Researcher: The target is a bacterial peptidyl-prolyl cis-trans isomerase: MQIAQNTVVAFHYTLTNESGDVLDSSEGRDPLTYLHGAGNIIPGLEKELEGRESGEQLQVTVEPAEGYGETQPSLVQEVPRDAFQGVDQVEPGMQFQAQTQGGPLMVTVTQVEGDTVTVDGNHPLAGQTLNFDVQIAEVREASQEEMEHGHVHGEGEGEGDETH

The starting minibinder is: QKNFKNFYFIPPFKNFKIPIGKYIAYEKIMKKEFKKFWKEYEKKGGEKDFEKEFEKFQKELQKKMEKIFGKNQ

A model of the two together, with the target as the first chain:
């Protein structure tokens, strides 16, 4: 079965950046499972998996525009510490939901110096070229429920596992 | 020019990790759930204890994310 709209795809991967650093891997874990054609993975990867079959191995390079986007400097801001509510301490790596003119935005604290906090609203992988080493493990038709919900059932759902 | 305002803490999810390949779907759902929460909280005029309402929302969100993306880690 070829990967197409409304197929469920399971694949193993290793993701590296241009420097060769491993950013994520399914090694030692279950394969990543997604509903194809629903925008549930980055478009550069989804595009390259179209038409592939179980057992295929491929390398995919995704430029930022088809990955997590280019870095936007305007999403990096210095803000006063007192804008952070409901916490005793603000530390680098903490995530917050910020209010913006465009609605809610998830940001990560990158620096704290005195009463000044730097936040970054860019995706952590924005601006990065992404290299995937992919092995396609399984391709199946999506169930009616999966198509209606626009995503696969979670693998931790015991009832679903017994019907494969 | 564009000022980020009011920052509300999102605790990390202890029991699962979002694979990089699923992060777009994760972000879409997060944005949708936060928009719902703020609409409901604002509709009530913010009269309830924000910390309790937000903590309840975070627990429900974590359960939803585990059902969609999670497995035992």
């Amino acid at each position: 079965m070829q990967i197409a709209q409304n197929t469920v795809v399971a694949f193993h991967y290793t993701l590296t950046n241009e420097s060769g650093d491993v950013l994520d891997s399914s090694e030692g874990r279950d394969p990543l499972t997604y509903l194809h054609g629903a925008g549930n993975i980055i478009p550069g990867l989804e595009k390259e998996l179209e038409g592939r079959e179980s057992g295929e191995q491929l390398q995919v390079t995704v430029e930022p525009a088809e990955g997590y986007g280019e870095t936007q400097p305007s999403l990096v801001q210095e803000v006063p510490r007192d804008a952070f509510q409901g916490v005793d301490q603000v530390e680098p790596g903490m995530q917050f939901q910020a209010q913006t003119q465009g609605g809610p935005l998830m940001v990560t604290v990158t620096q704290v110096e005195g009463d000044t906090v730097t936040v970054d609203g860019n995706h952590p992988l924005a601006g990065q070229t992404l290299n995937f080493d992919v092995q396609i493990a399984e391709v199946r038709e999506a169930s009616q429920e999966e198509m209606e919900h626009g995503h696969v059932h979670g693998e931790g759902e015991g009832e679903g596992d017994e019907t494969h | 020019q564009k000022n980020f305002k009011n920052f509300y803490f999102i605790p990390p999810f202890k029991n699962f990790k979002i694979p990089i390949g699923k992060y777009i779907a994760y972000e879409k759902i997060m944005k949708k759930e936060f928009k719902k929460f703020w609409k409901e909280y604002e509709k009530k005029g913010g009269e309830k204890d924000f910390e309790k309402e937000f903590e309840k929302f975070q627990k429900e969100l974590q359960k939803k994310m585990e059902k969609i993306f999670g497995k035992n880690q």

Modeller: All structures and binding changes here are computed predictions, not experimental observations.

Researcher: What does the binder substitution A25L do?

Modeller: It is predicted to bind better and becomes the parent, the design that the next trial builds on. In the binder's first helix, alanine only grazes target N40. Leucine rests against both target N40 and H151, so its longer reach probably helps.

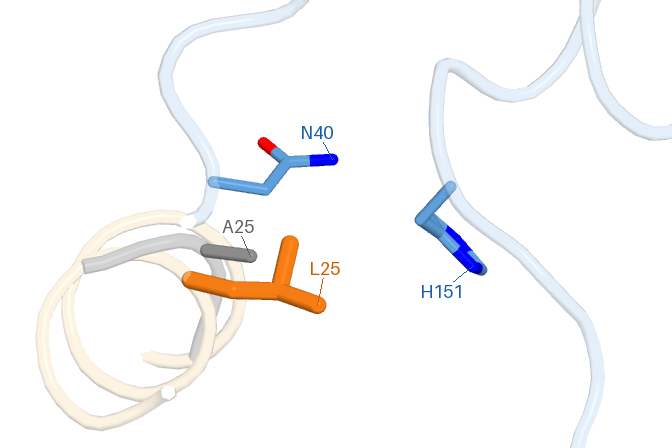
A25L is shown with the old side chain in gray, the new one in orange, and target N40 and H151 in blue. The close-ups each come from a single predicted structure, whose polar contacts are dashed; the description keeps to bonds found in a majority of the models.

Researcher: And K32R?

Modeller: The substitution is computed to be neutral, so the parent stays. Neither positive side chain keeps a contact with the target from this helix position.

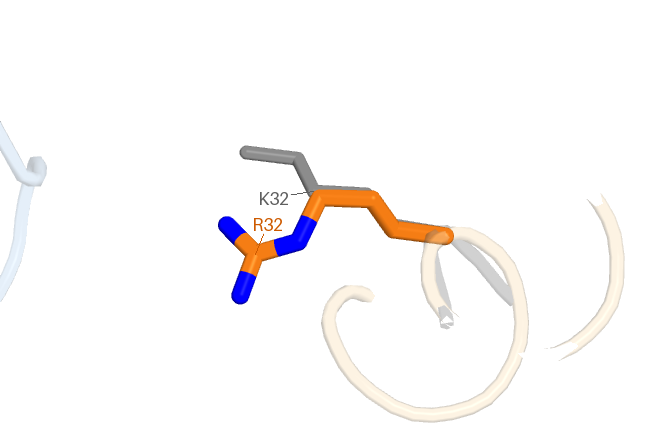
K32R is shown with no target residue near enough to draw.

Researcher: What about F34Y?

Modeller: This is computed to be favorable and is kept. The ring, on the first helix, still lies against target Q97 and now also meets target P104. The added hydroxyl plausibly extends it across that partly polar surface.

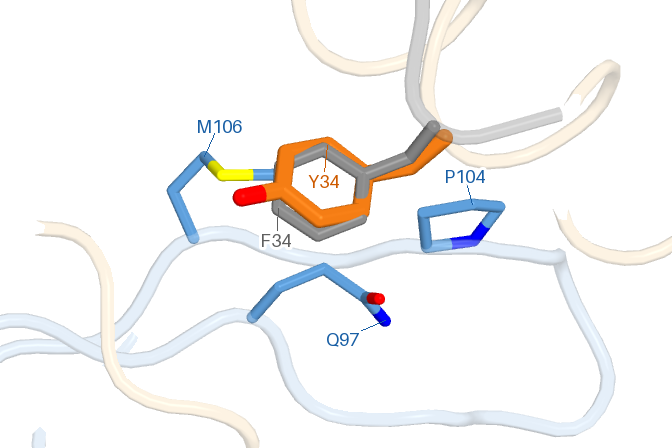
F34Y is shown with target Q97, P104 and M106.

Researcher: How does Y8W fare?

Modeller: It is predicted to bind worse and is dropped. On the binder's strand, tryptophan keeps tyrosine's contact with target Q85 and its backbone hydrogen bond to target Q97. It no longer covers target Q99, which also loses its backbone bond with binder N6. The larger ring may fit poorly here.

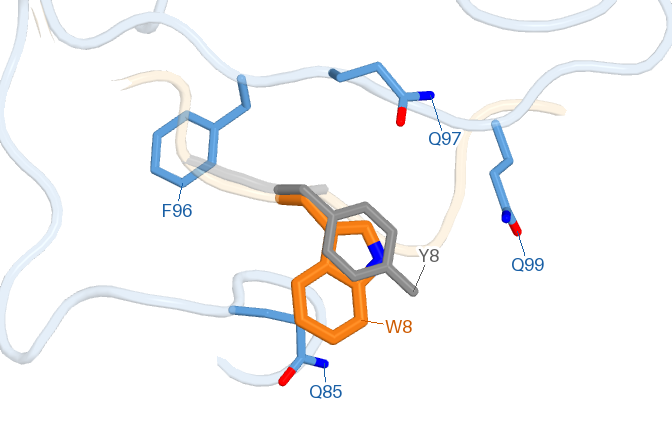
Y8W appears beside target Q85, F96, Q97 and Q99.

Researcher: What happens with F4S?

Modeller: It is predicted to bind about as well as the parent, which stays. This loop phenylalanine nestles among target L75, Q77, T100, L105, V107 and V119, whereas serine merely brushes target D82 and A83. The contacts don't explain why losing so much packing is tolerated.

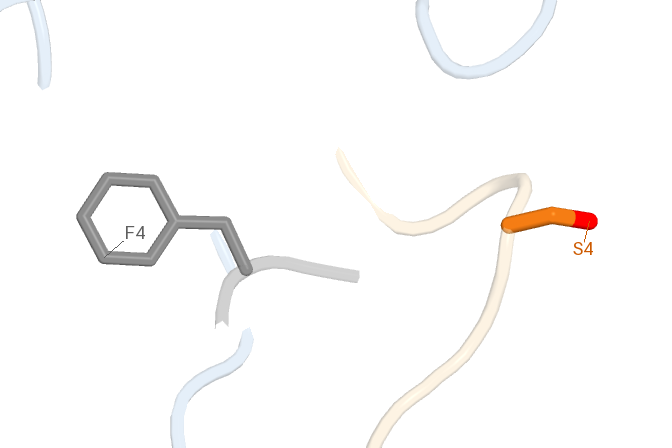
F4S is shown with the old binder overlaid on the new pose.

Researcher: And K31R?

Modeller: Predicted binding is essentially unchanged, so lysine remains. Both side chains only skim the surface around target P104 from the first helix.

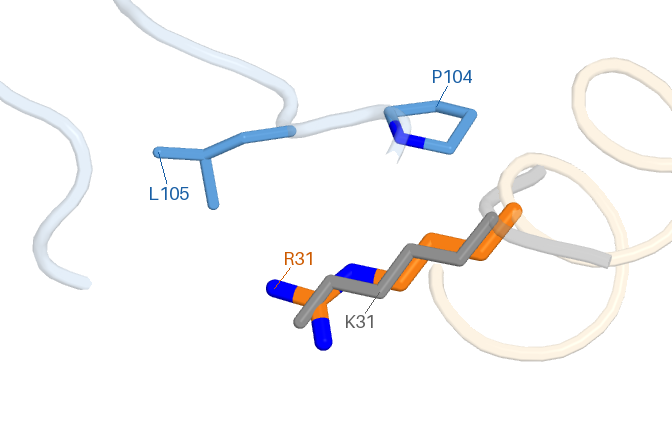
K31R is shown near target P104 and L105.

Researcher: What does G21P do?

Modeller: The design is predicted to bind better and becomes the parent. Glycine makes only glancing contacts, while proline settles against target Y13, L32 and F132 and gains a backbone hydrogen bond with target I42. Its ring probably fills a hydrophobic space, and proline's rigid backbone is often well suited to the start of a helix, as here.

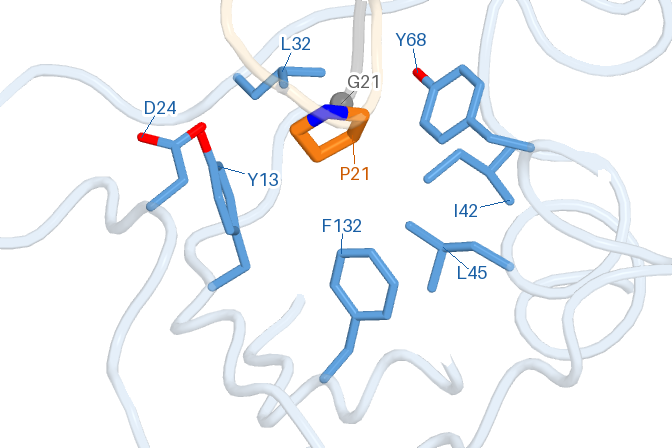
G21P is shown among target residues including Y13, L32, I42 and F132.

Researcher: What about K32R on this parent?

Modeller: Again it is computed to be neutral and is left out. Neither residue has a lasting partner on the target.

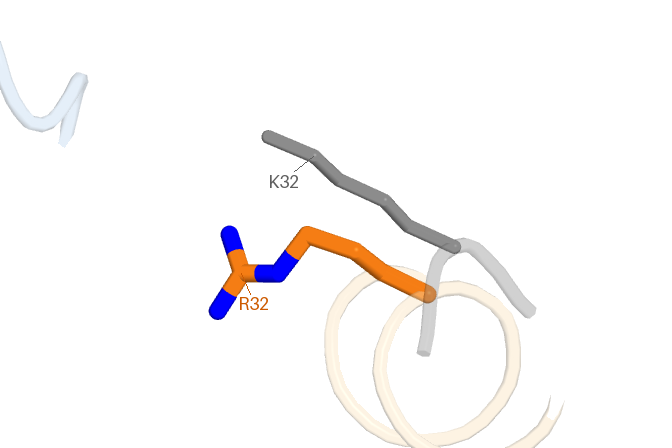
K32R appears with no target residue within drawing distance.

Researcher: And K17R?

Modeller: It is predicted to bind about the same, and the parent stands. This loop lysine has no stable contact, while arginine forms a salt bridge with target D24 and leans on target R29. Repulsion between the two arginines may offset the attraction.

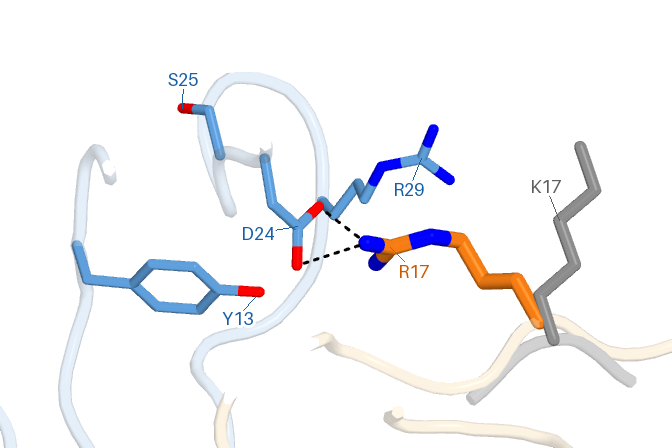
K17R is shown with target Y13, D24, S25 and R29.

Researcher: How does the trial with K17R+K22L+I24P+N72Q turn out?

Modeller: The combination is computed to be favorable, and all four carry forward. Binder R17 again pairs with target D24. In the first helix, binder L22 stays against target L32 and exchanges lysine's hydrogen bond to the target T33 backbone for packing on target N40. Binder Q72 now bonds to that backbone from a loop where asparagine had no steady partner. Binder P24 keeps isoleucine's contacts with target N40 and I41 and adds I42. No single substitution can take the credit.

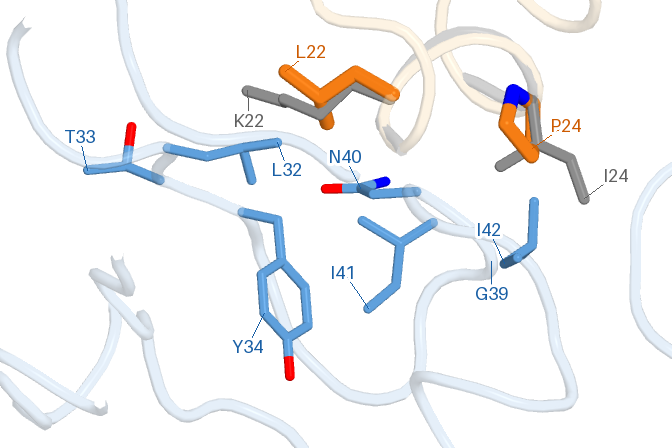
I24P and K22L are shown with target residues including L32, T33, N40, I41 and I42.

Researcher: And F7Y+R17K+P24L+Y34F?

Modeller: That design is predicted to bind worse and is discarded. On the binder's strand, Y7 keeps phenylalanine's contacts. Binder K17 loses the salt bridge, binder L24 trades target N40 for Y68, and binder F34 lets go of target P104. Undoing F34Y may contribute, but this trial cannot apportion the loss.

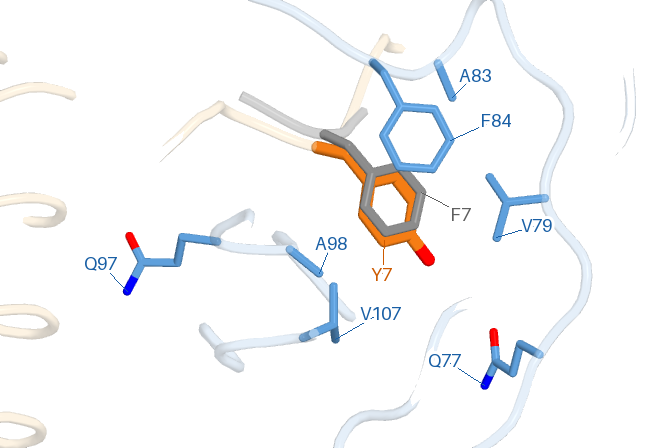
F7Y is shown with target residues including V79, A83, F84, A98 and V107.

Researcher: What does Y8L do?

Modeller: It is computed to be neutral, so tyrosine stays. Leucine holds the backbone bond to target Q97 but gives up packing on target Q85 and Q99. Binder N6 loses its bond to target Q99 too, just as with Y8W. Those shared losses therefore seem insufficient to explain tryptophan's result, leaving its bulk as a possible cause.

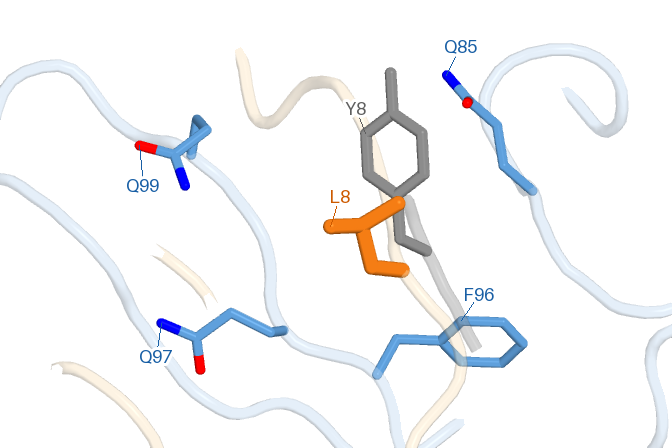
Y8L appears beside target Q85, F96, Q97 and Q99.

Researcher: What about K35N?

Modeller: It is predicted to bind much like the parent and is not adopted. Either side chain reaches target P104 from the helix, so the charge appears dispensable.

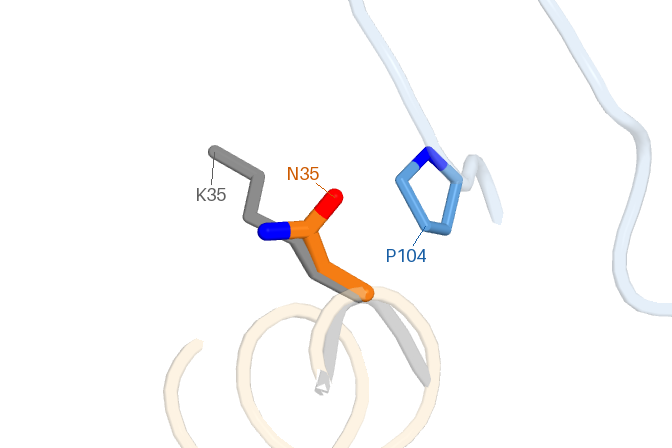
K35N is shown next to target P104.

Researcher: And K64R?

Modeller: The computed effect is neutral, and lysine stays. In the second helix, lysine lies against target D161 and hydrogen bonds to its backbone, while arginine just grazes target H151. That bond near the target's tail probably contributes little.

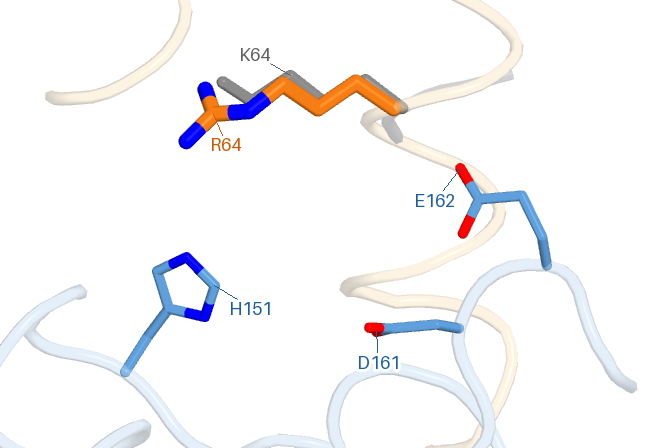
K64R is shown with target H151, D161 and E162.

Researcher: How does F4S fare on the current parent?

Modeller: Once more it is predicted to bind about the same, so phenylalanine is retained. Serine abandons the whole patch around target L75 and V107, along with the backbone bond to target Q77. Extensive contact does not necessarily make a residue essential.

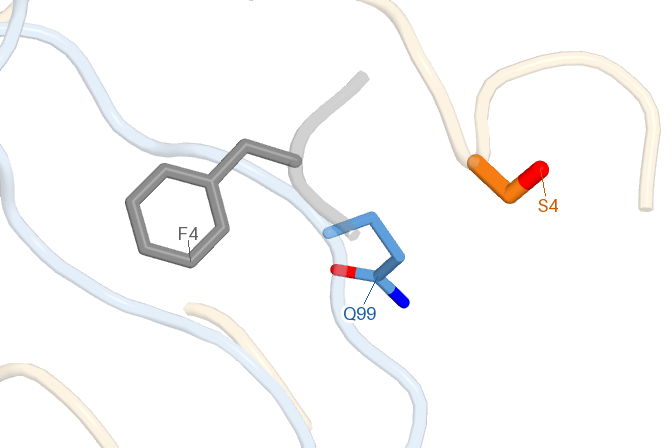
F4S is shown near target Q99, with the old binder overlaid on the new pose.

Researcher: What happens with F7D+R17K+I20K+K64I?

Modeller: The set is computed to be unfavorable and is rejected. Binder F7 occupies a hydrophobic pocket formed by target V79, A83, F84, F96, A98, V107 and V119. Aspartate scarcely engages it and loses the backbone bonds to target A83 and Q85. Binder K20 stays among target L15, L23 and L125 but stops packing on target Y68. Binder K17 loses the salt bridge, and binder I64 loses target D161. Placing charges at two hydrophobic sites is a likely cost, though neither substitution is tested alone.

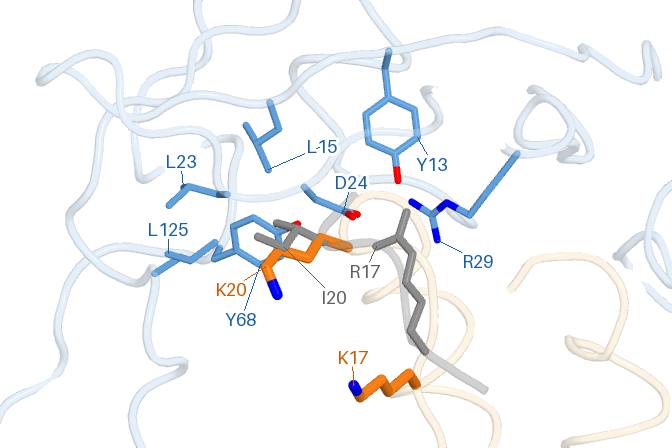
I20K and R17K are shown with target residues including L15, D24, R29, Y68 and L125.

Researcher: And I20W?

Modeller: Predicted binding holds level, so the parent is unchanged. At the start of the helix, tryptophan keeps target L15 and L125 and the backbone bonds to target D24 and Y68. It swaps packing on target L23, D24 and Y68 for H123. The site seems to accept different hydrophobic shapes.

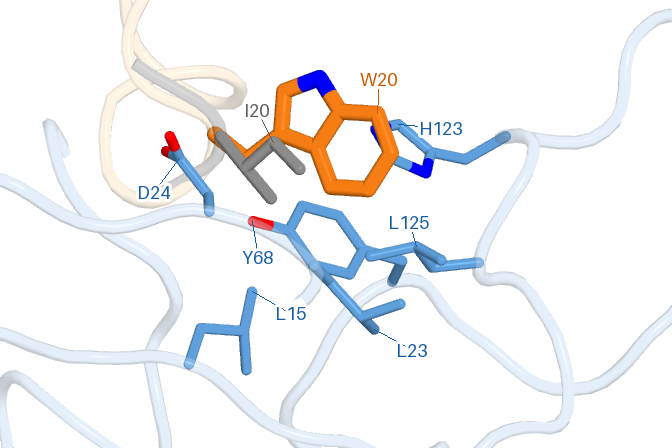
I20W is shown with target L15, L23, D24, Y68, H123 and L125.

Researcher: What about F7L?

Modeller: This is computed to be neutral and is not kept. Leucine touches less of the pocket but still meets target F84, F96 and A98, and preserves the backbone bonds to target A83 and Q85. An aromatic ring is apparently optional here.

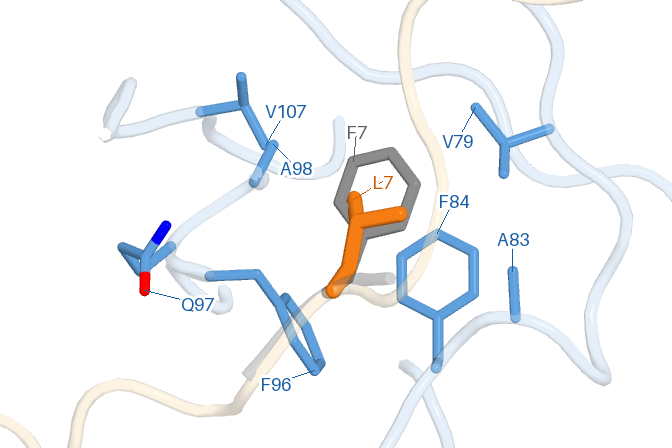
F7L is shown with target residues including A83, F84, F96 and A98.

Researcher: And N6G?

Modeller: It is predicted to bind about equally well, and asparagine stays. This strand position bonds to target Q99 through its backbone, which glycine also does.

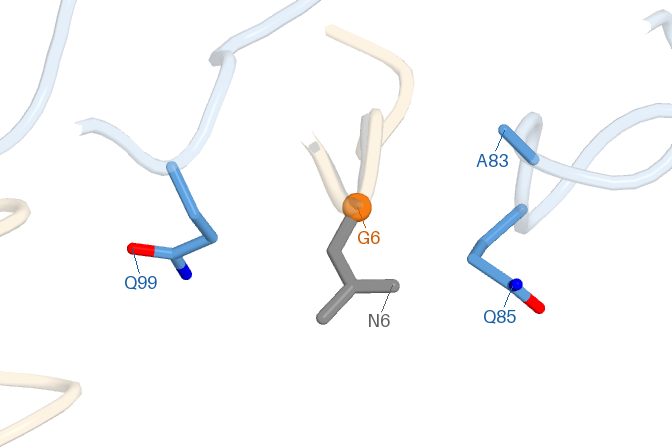
N6G appears with target A83, Q85 and Q99.

Researcher: Which design is best overall?

Modeller: The one carrying K17R+G21P+K22L+I24P+A25L+F34Y+N72Q, which is predicted to bind far better than the start and has a confidently modelled interface: QKNFKNFYFIPPFKNFRIPIPLYPLYEKIMKKEYKKFWKEYEKKGGEKDFEKEFEKFQKELQKKMEKIFGKQQ

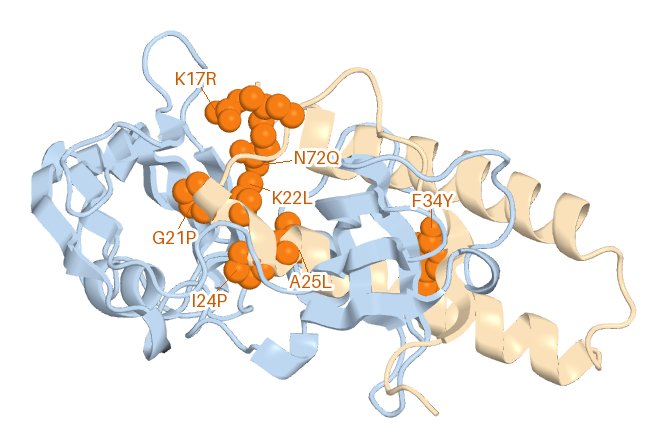
The final complex is shown with the target in pale blue, the binder in pale orange, and side chains that differ from the start as orange spheres.

Researcher: What does this target want from a binder?

Modeller: The predictions favor a binder that engages two regions. In one, binder residues 5 to 10 make backbone bonds along target Q95, Q97 and Q99, with phenylalanine or leucine at position 7 in the pocket by target F84 and F96. Tyrosine or leucine suits binder position 8, and binder Y34 spans target Q97 and P104.

In the other, the start of the binder's first helix presents nonpolar side chains: isoleucine or tryptophan at 20, proline at 21 against target Y13, L32 and F132, and leucine at 25 reaching target N40 and H151. Binder R17, L22, P24 and Q72 are favored as a group.

The predictions argue against tryptophan at binder position 8 and, less certainly, against charges at 7 and 20. They offer little reward for isolated lysine-to-arginine swaps, and favor enlarging small helix residues that sit just short of the target's surface.